The starting design is a 90-residue minibinder, modelled with two helices lying against a mostly helical patch of its target, a helix-turn-helix domain-containing protein from Chloroflexota.

The target: MARTRTHHEETTDREMEPPTELLTVSEVAQRLRVDDTTVRRWIKSGALEAILLPHRGKRQGYRVKKSTLDALIHGTTAVSV

The starting binder: SKELERELEKFMGLLEIILTIIRVYDGPDEEYLEYLDRMMERAKRSLEEVKRLARESGSPVEEEAERIYRKIKRAYEKRRRRVIRKLRQQ

This is the structural model for those sequences.
Amino acid sequence: MARTRTHHEETTDREMEPPTELLTVSEVAQRLRVDDTTVRRWIKSGALEAILLPHRGKRQGYRVKKSTLDALIHGTTAVSV
Amino acid sequence: SKELERELEKFMGLLEIILTIIRVYDGPDEEYLEYLDRMMERAKRSLEEVKRLARESGSPVEEEAERIYRKIKRAYEKRRRRVIRKLRQQ
Repeated sequence: MARTRTHHEETTDREMEPPTELLTVSEVAQRLRVDDTTVRRWIKSGALEAILLPHRGKRQGYRVKKSTLDALIHGTTAVSV
Repeated sequence: SKELERELEKFMGLLEIILTIIRVYDGPDEEYLEYLDRMMERAKRSLEEVKRLARESGSPVEEEAERIYRKIKRAYEKRRRRVIRKLRQQ
């Protein structure tokens, strides 16, 4: 007499995601080897997604999620010892 | 028209980002491939909008925009095949 039972567990668990890291315009420009003005132009046109942080006056506080750029800049990760 | 100008700026920016990505990194990871694919899809949608706006305004930019897009698409397809090949070797 053999009984096989498949059960499914509801996957209602939320896995903890790592904290979102944000990069400045300058950090993006450095990693992509372009000028800051190029990155700002991309953001302004809507080509590059960015978060605008609260600011005063004419200061611009653009931030770009690191996850948006991680595929571009794996060379900055220290993987070898 | 202002709307066409804005969309052209977005379109050209998307293509610049795609070329920059292709130039600075060709590593074998899925995040790179996923981002490259998404940017290419955005560029295709933006091209369609440029064409619509160009037709409505009588602007002659449609043919040149499509020509530039096709060049980038060929570069993208070549890079995409190479990345997939590298991923399979890991």

The binder's first helix lays L14, I17, T20, I21 and V24 across a hydrophobic surface formed by target L32, W42, A47, L48 and L72, while binder E16 makes a salt bridge to target R41 and a hydrogen bond to W42. From the second helix, E31, Y32 and Y35 rest around target T68, A71 and L72, and binder R42 hydrogen-bonds to the target backbone at G46 and A47.

Every structure and binding outcome here comes from computation, not experiment. Each swap changes the binder and is judged against the working design, the best version so far.

What does Y35R do? Predicted binding is essentially unchanged. The tyrosine in the second helix lies against target T68 and L72, whereas arginine rests on target A71, and binder I17 picks up contact with L72. The ring's contacts seem to offer no net advantage over this arrangement, and the start remains the working design.

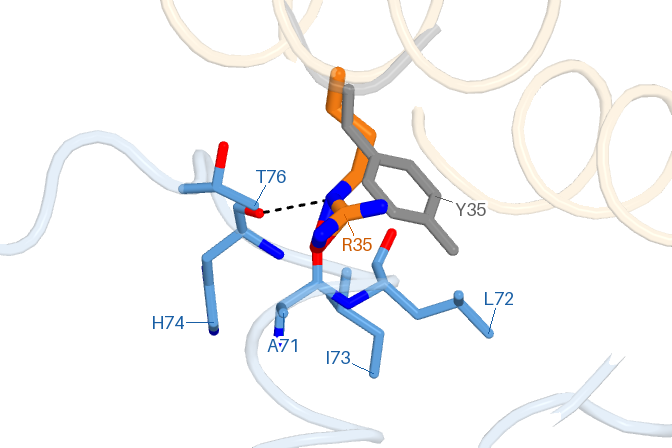
Y35R near target A71 and L72, with the old binder overlaid on the new pose, the old side chain gray, the new one orange and target residues blue. Each close-up shows one of several predicted models, with close polar atoms joined by dashes; a bond that most other predictions lack is treated as absent in the text.

How does E16Q fare in the first helix? It makes predicted binding weaker. Glutamine is about the size of glutamate but lacks the negative charge that complements target R41. That is a plausible cause, though this design cannot be placed reliably on the target, so there are no new contacts to inspect.

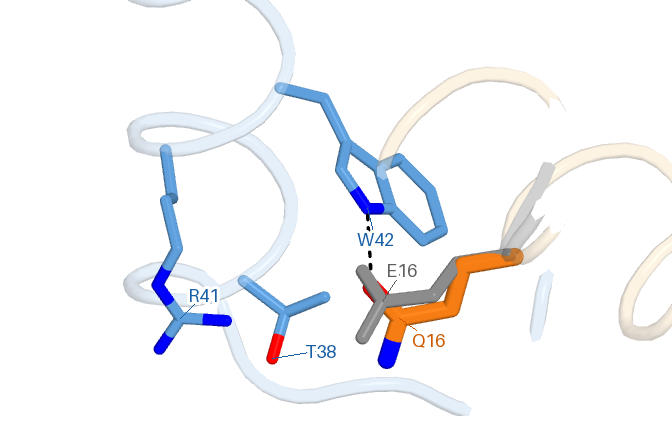
E16Q beside target T38, R41 and W42.

What about E16D+D29S? Predicted binding holds level, and neither swap is kept. The shorter aspartate loses the salt bridge to target R41 but retains the hydrogen bond and packing with W42. Binder loop position 29 only grazes target A71 before and after. A negative charge near R41 may matter more than the exact bridge, although the paired swap leaves that uncertain.

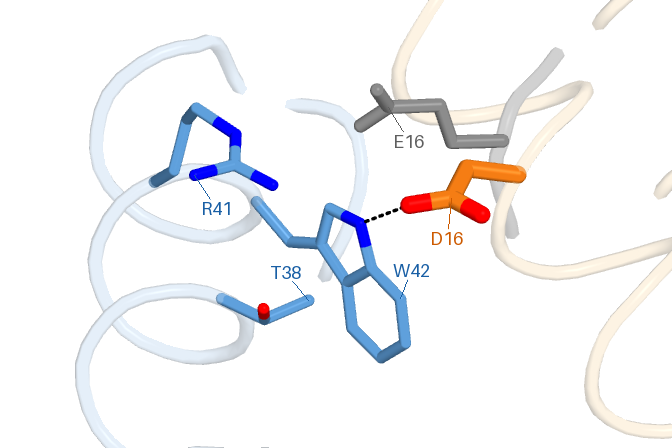
E16D with target T38, R41 and W42.

What happens when Y35G removes a side chain altogether? Predicted binding is stronger, and this becomes the working design. Glycine gives up the tyrosine's contacts with target T68 and L72 and only brushes A71. Elsewhere, binder M39 now meets target L72, and binder K10 meets target S45. Removing bulk, which arginine did not do, may let the helices settle more favorably.

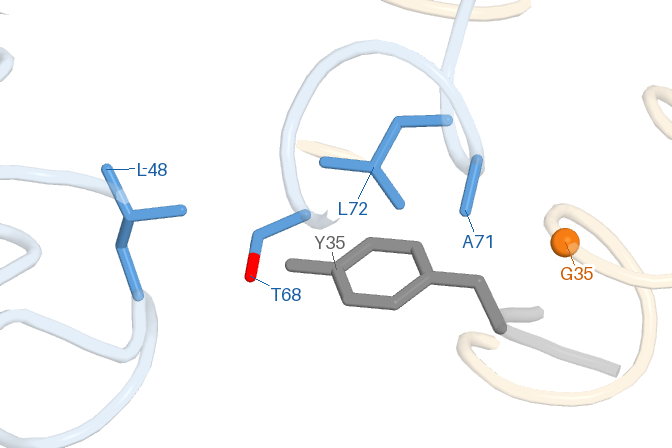
Y35G opposite target L48, T68, A71 and L72.

Where does E16A+R38Y lead? To much weaker predicted binding. Alanine still touches target W42 but can form neither the hydrogen bond to it nor the salt bridge to R41. Position 38, in the binder's second helix, has no consistent target contact as either residue. The lost polar interactions are the likelier cause, though the swaps are not separated.

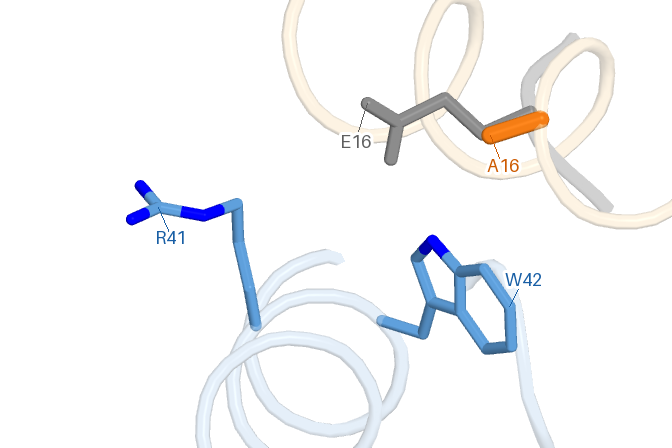
E16A next to target R41 and W42.

And L14F+E16K, both in the first helix? Predicted binding is sharply reduced. Phenylalanine sits on target A47 as leucine did. Lysine keeps contact with target W42 but loses glutamate's polar bonds and brings a positive charge near R41. Binder R42 also loses its hydrogen bonds to the target backbone. Charge repulsion is a reasonable suspect, but the larger ring could contribute.

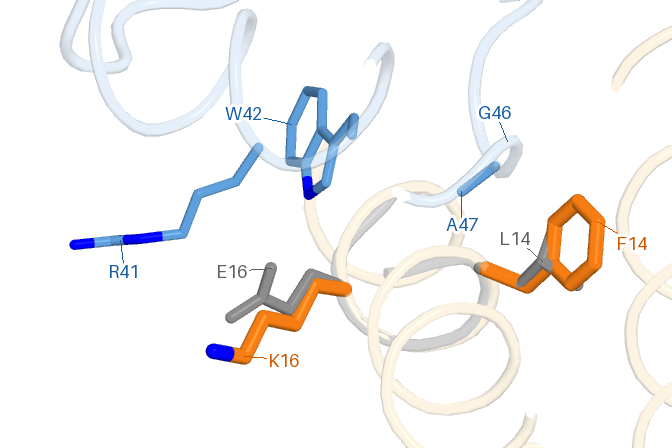
L14F+E16K among target R41, W42, G46 and A47.

How does E16Y+V24G compare? Its predicted binding is far weaker. Tyrosine spreads over target V34, T38 and W42, at the cost of the salt bridge and hydrogen bond. Glycine removes valine's light touch on target L32 and I73, and binder I17 loses target L48. Either swap could be responsible, but the added aromatic packing does not appear to cover the losses.

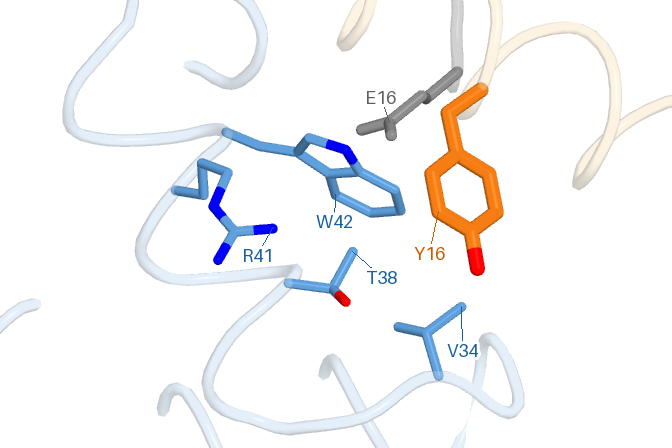
E16Y alongside target V34, T38, R41 and W42.

What comes of T20M, on the same face of the first helix? A large drop in predicted binding. Threonine and methionine both lie against target L32, so the contacts do not explain the result. One possibility is that the site has room for a short branched side chain but not a long one.

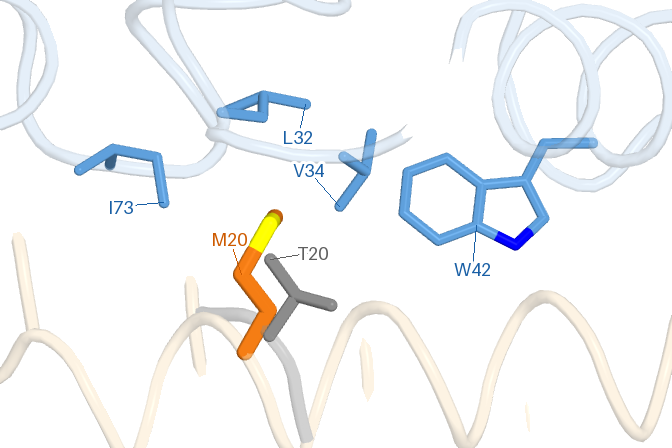
T20M amid target L32, V34, W42 and I73.

Does D29A make a difference? Predicted binding stays about the same, so the working design still carries only Y35G. In that design, the loop aspartate touches and hydrogen-bonds to target H74. Alanine makes no lasting contact, and binder I17 slips off target L48. The bond to H74 therefore seems dispensable.

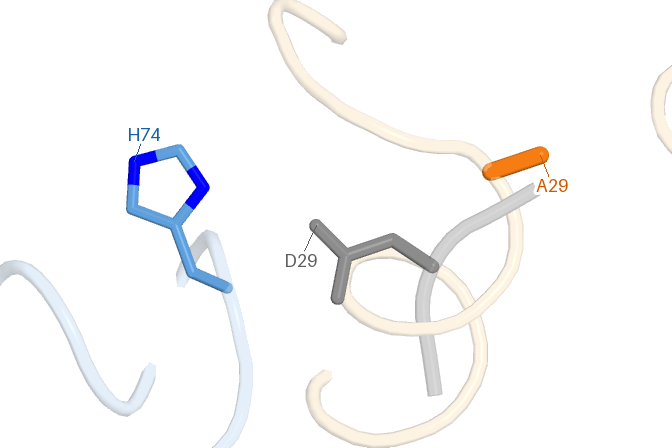
D29A and target H74.

What is the effect of E31G in the second helix? Predicted binding is improved, and the swap joins Y35G in the working design. Glutamate's hydrogen bond to target H74 gives way to one between the glycine backbone and the backbone of target G75. Binder R23 gains a hydrogen bond to the target backbone at R33, while binder I17 and R42 lose target L48 and G46, respectively. Glycine may let the main chains approach each other. It also removes a negative charge that sat near target D70 in the starting design.

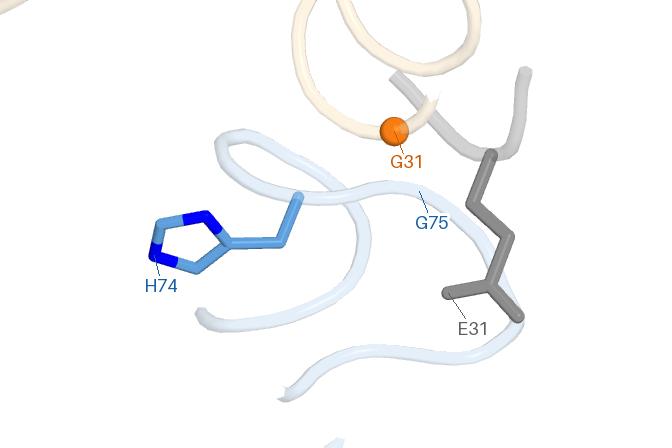
E31G beside target H74 and G75.

What does reversing a charge with E9K do? It leaves predicted binding about where it was. This position in the first helix only skims target S45 with either side chain, so it probably lies too near the edge of the interface for its charge to count.

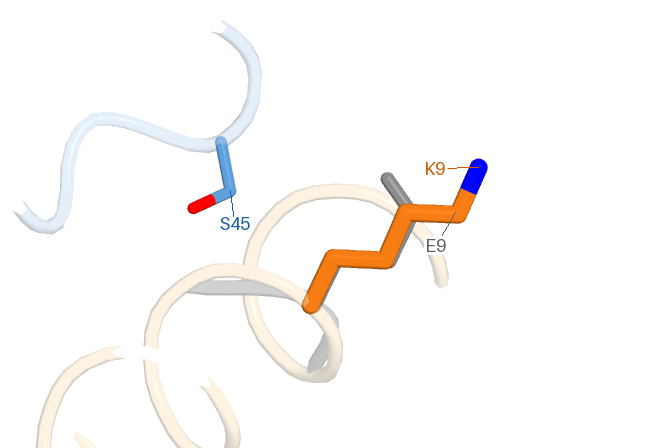
E9K near target S45.

How does the design take G35D? Predicted binding is greatly reduced. Glycine lightly touches target A71, L72 and G75, while aspartate rests against A71. The hydrogen bonds from binder G31 to target G75 and from binder R23 to target R33 disappear, although the contacts with target L48 and G46 return. A side chain here may prop the helix away, and a charge is probably costly beside such a nonpolar surface.

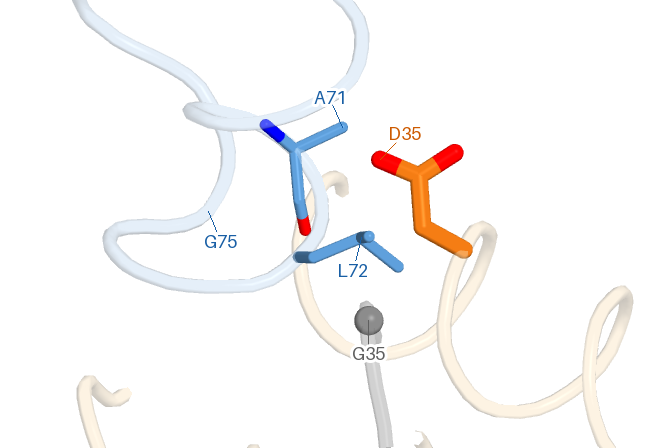
G35D facing target A71, L72 and G75.

What about R6T+I17Y in the first helix? Predicted binding is much weaker, and no dependable bound arrangement emerges. Beforehand, binder R6 only brushes target S45, while I17 nestles among target W42, A47 and L72. A larger, more polar tyrosine may not fit that hydrophobic site, but without new contacts or separate swaps this remains an inference.

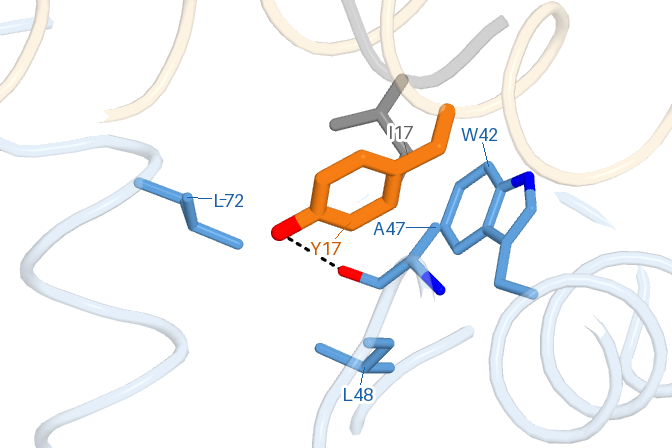
I17Y among target W42, A47, L48 and L72.

How does the loop respond to G27L+D29T? Predicted binding is stronger, and both swaps enter the working design. Leucine just reaches target I73 and H74 where glycine had no regular contact, and threonine gives up aspartate's faint touch on H74. Binder Y25 and E34 gain hydrogen bonds to the target backbone at R31 and T76, respectively. Meanwhile, binder I17 and I21 ease off target L72, and binder R23 loses a hydrogen bond to the backbone of target L32. The altered loop may reseat its neighbors, but neither swap can be credited alone.

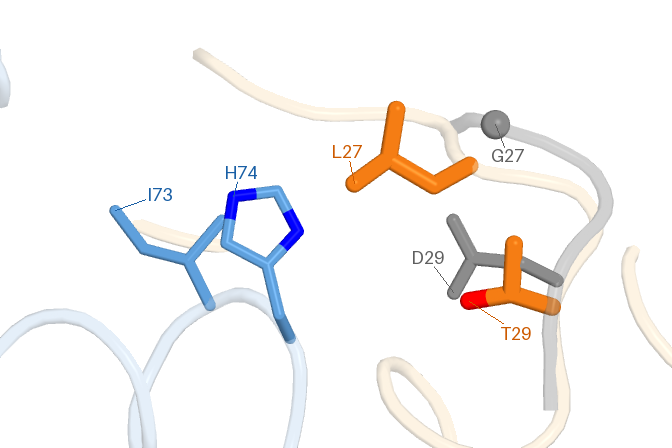
G27L+D29T near target I73 and H74.

What does M39L bring to the second helix? No clear change in predicted binding, so methionine stays. Both side chains lie against target L72, which suggests that either of these similarly sized hydrophobic residues can serve.

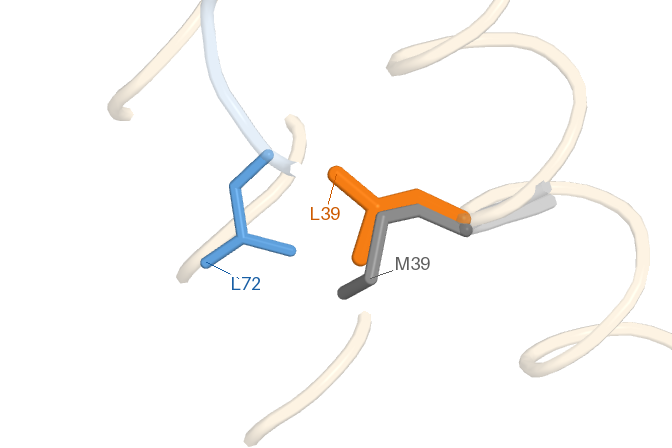
M39L beside target L72.

What if G13I adds a side chain to the first helix? Predicted binding is about the same, and the swap is set aside. Glycine scarcely meets target W42 and A47, whereas isoleucine sits against both and against R41. Binder I21 and V24 also gain contact with target L72 and L32, respectively. The contacts do not reveal why this extra packing brings no benefit.

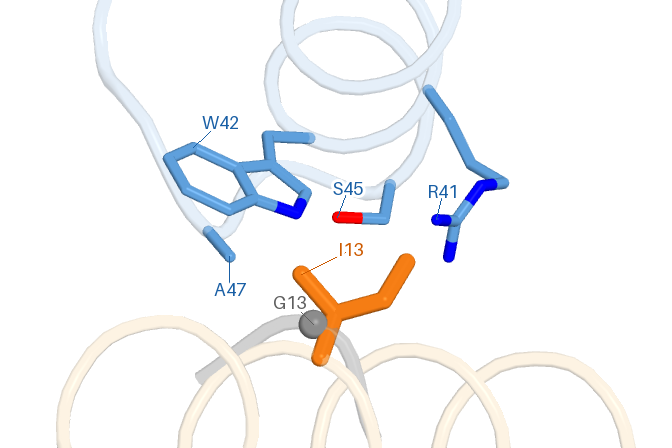
G13I with target R41, W42, S45 and A47.

How does trimming a side chain with I21V turn out? Predicted binding hardly moves. In the first helix, isoleucine only grazes target L32, L72 and I73. Valine keeps a light touch on L72, and binder I17 regains its packing there, perhaps making up for a small loss.

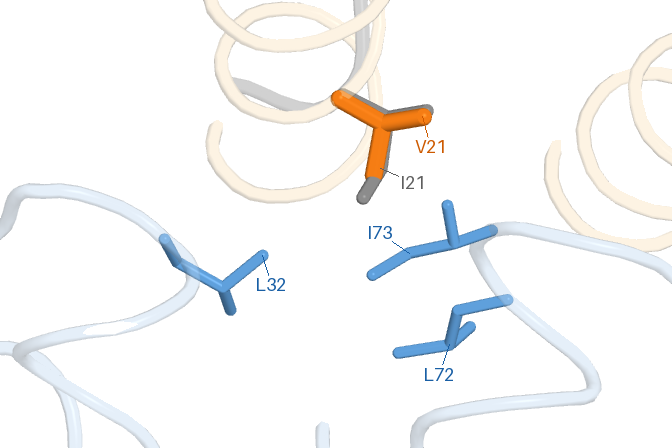
I21V opposite target L32, L72 and I73.

And what of E9D? Predicted binding is effectively unchanged. Aspartate keeps the charge on a shorter side chain and, like glutamate and lysine, only skims target S45, as would be expected of a peripheral position.

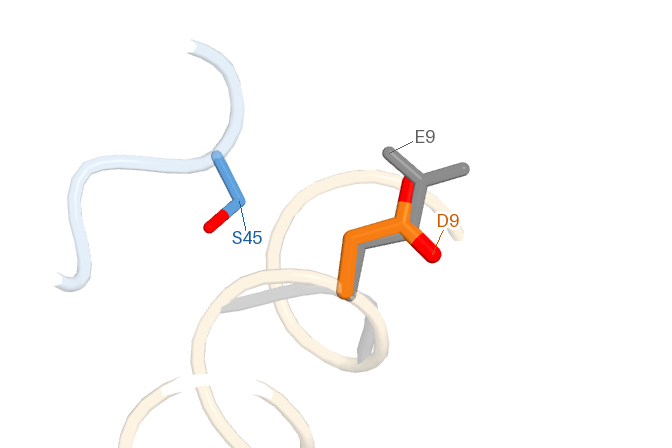
E9D next to target S45.

The best design overall carries G27L+D29T+E31G+Y35G. Its predicted binding is far stronger than that of the start, and its interface is modelled with confidence.

Its sequence: SKELERELEKFMGLLEIILTIIRVYDLPTEGYLEGLDRMMERAKRSLEEVKRLARESGSPVEEEAERIYRKIKRAYEKRRRRVIRKLRQQ

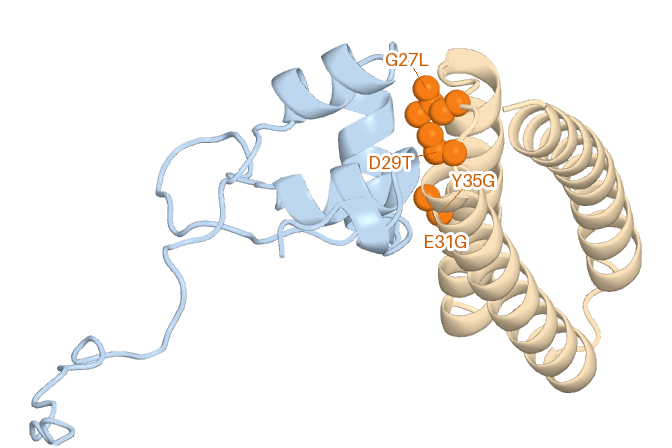
The whole final complex, with the target pale blue, the binder pale orange and the side chains that differ from the start as orange spheres.

So what does this target want from a binder? Along the first helix, the predictions favor an acidic residue at position 16, facing target R41 and W42. Glutamate bonds to both, and aspartate appears tolerated. They also favor keeping binder L14, I17 and T20 against the hydrophobic surface around target L32, W42 and A47, although positions 14 and 17 were changed only in pairs.

Along the second helix, the predictions favor glycine at 31 and 35, apparently to allow a close approach to the target from A71 to T76, with methionine or leucine at 39 against target L72. Binder Y25, G31, E34 and R42 supply hydrogen bonds to the target backbone, and the loop is favored with L27 and T29 together. Binder positions 9, 13 and 21 tolerate the swaps tried. The changes to avoid, on these predictions, are a neutral or positive residue at 16, methionine at 20, aspartate at 35 and probably tyrosine at 17.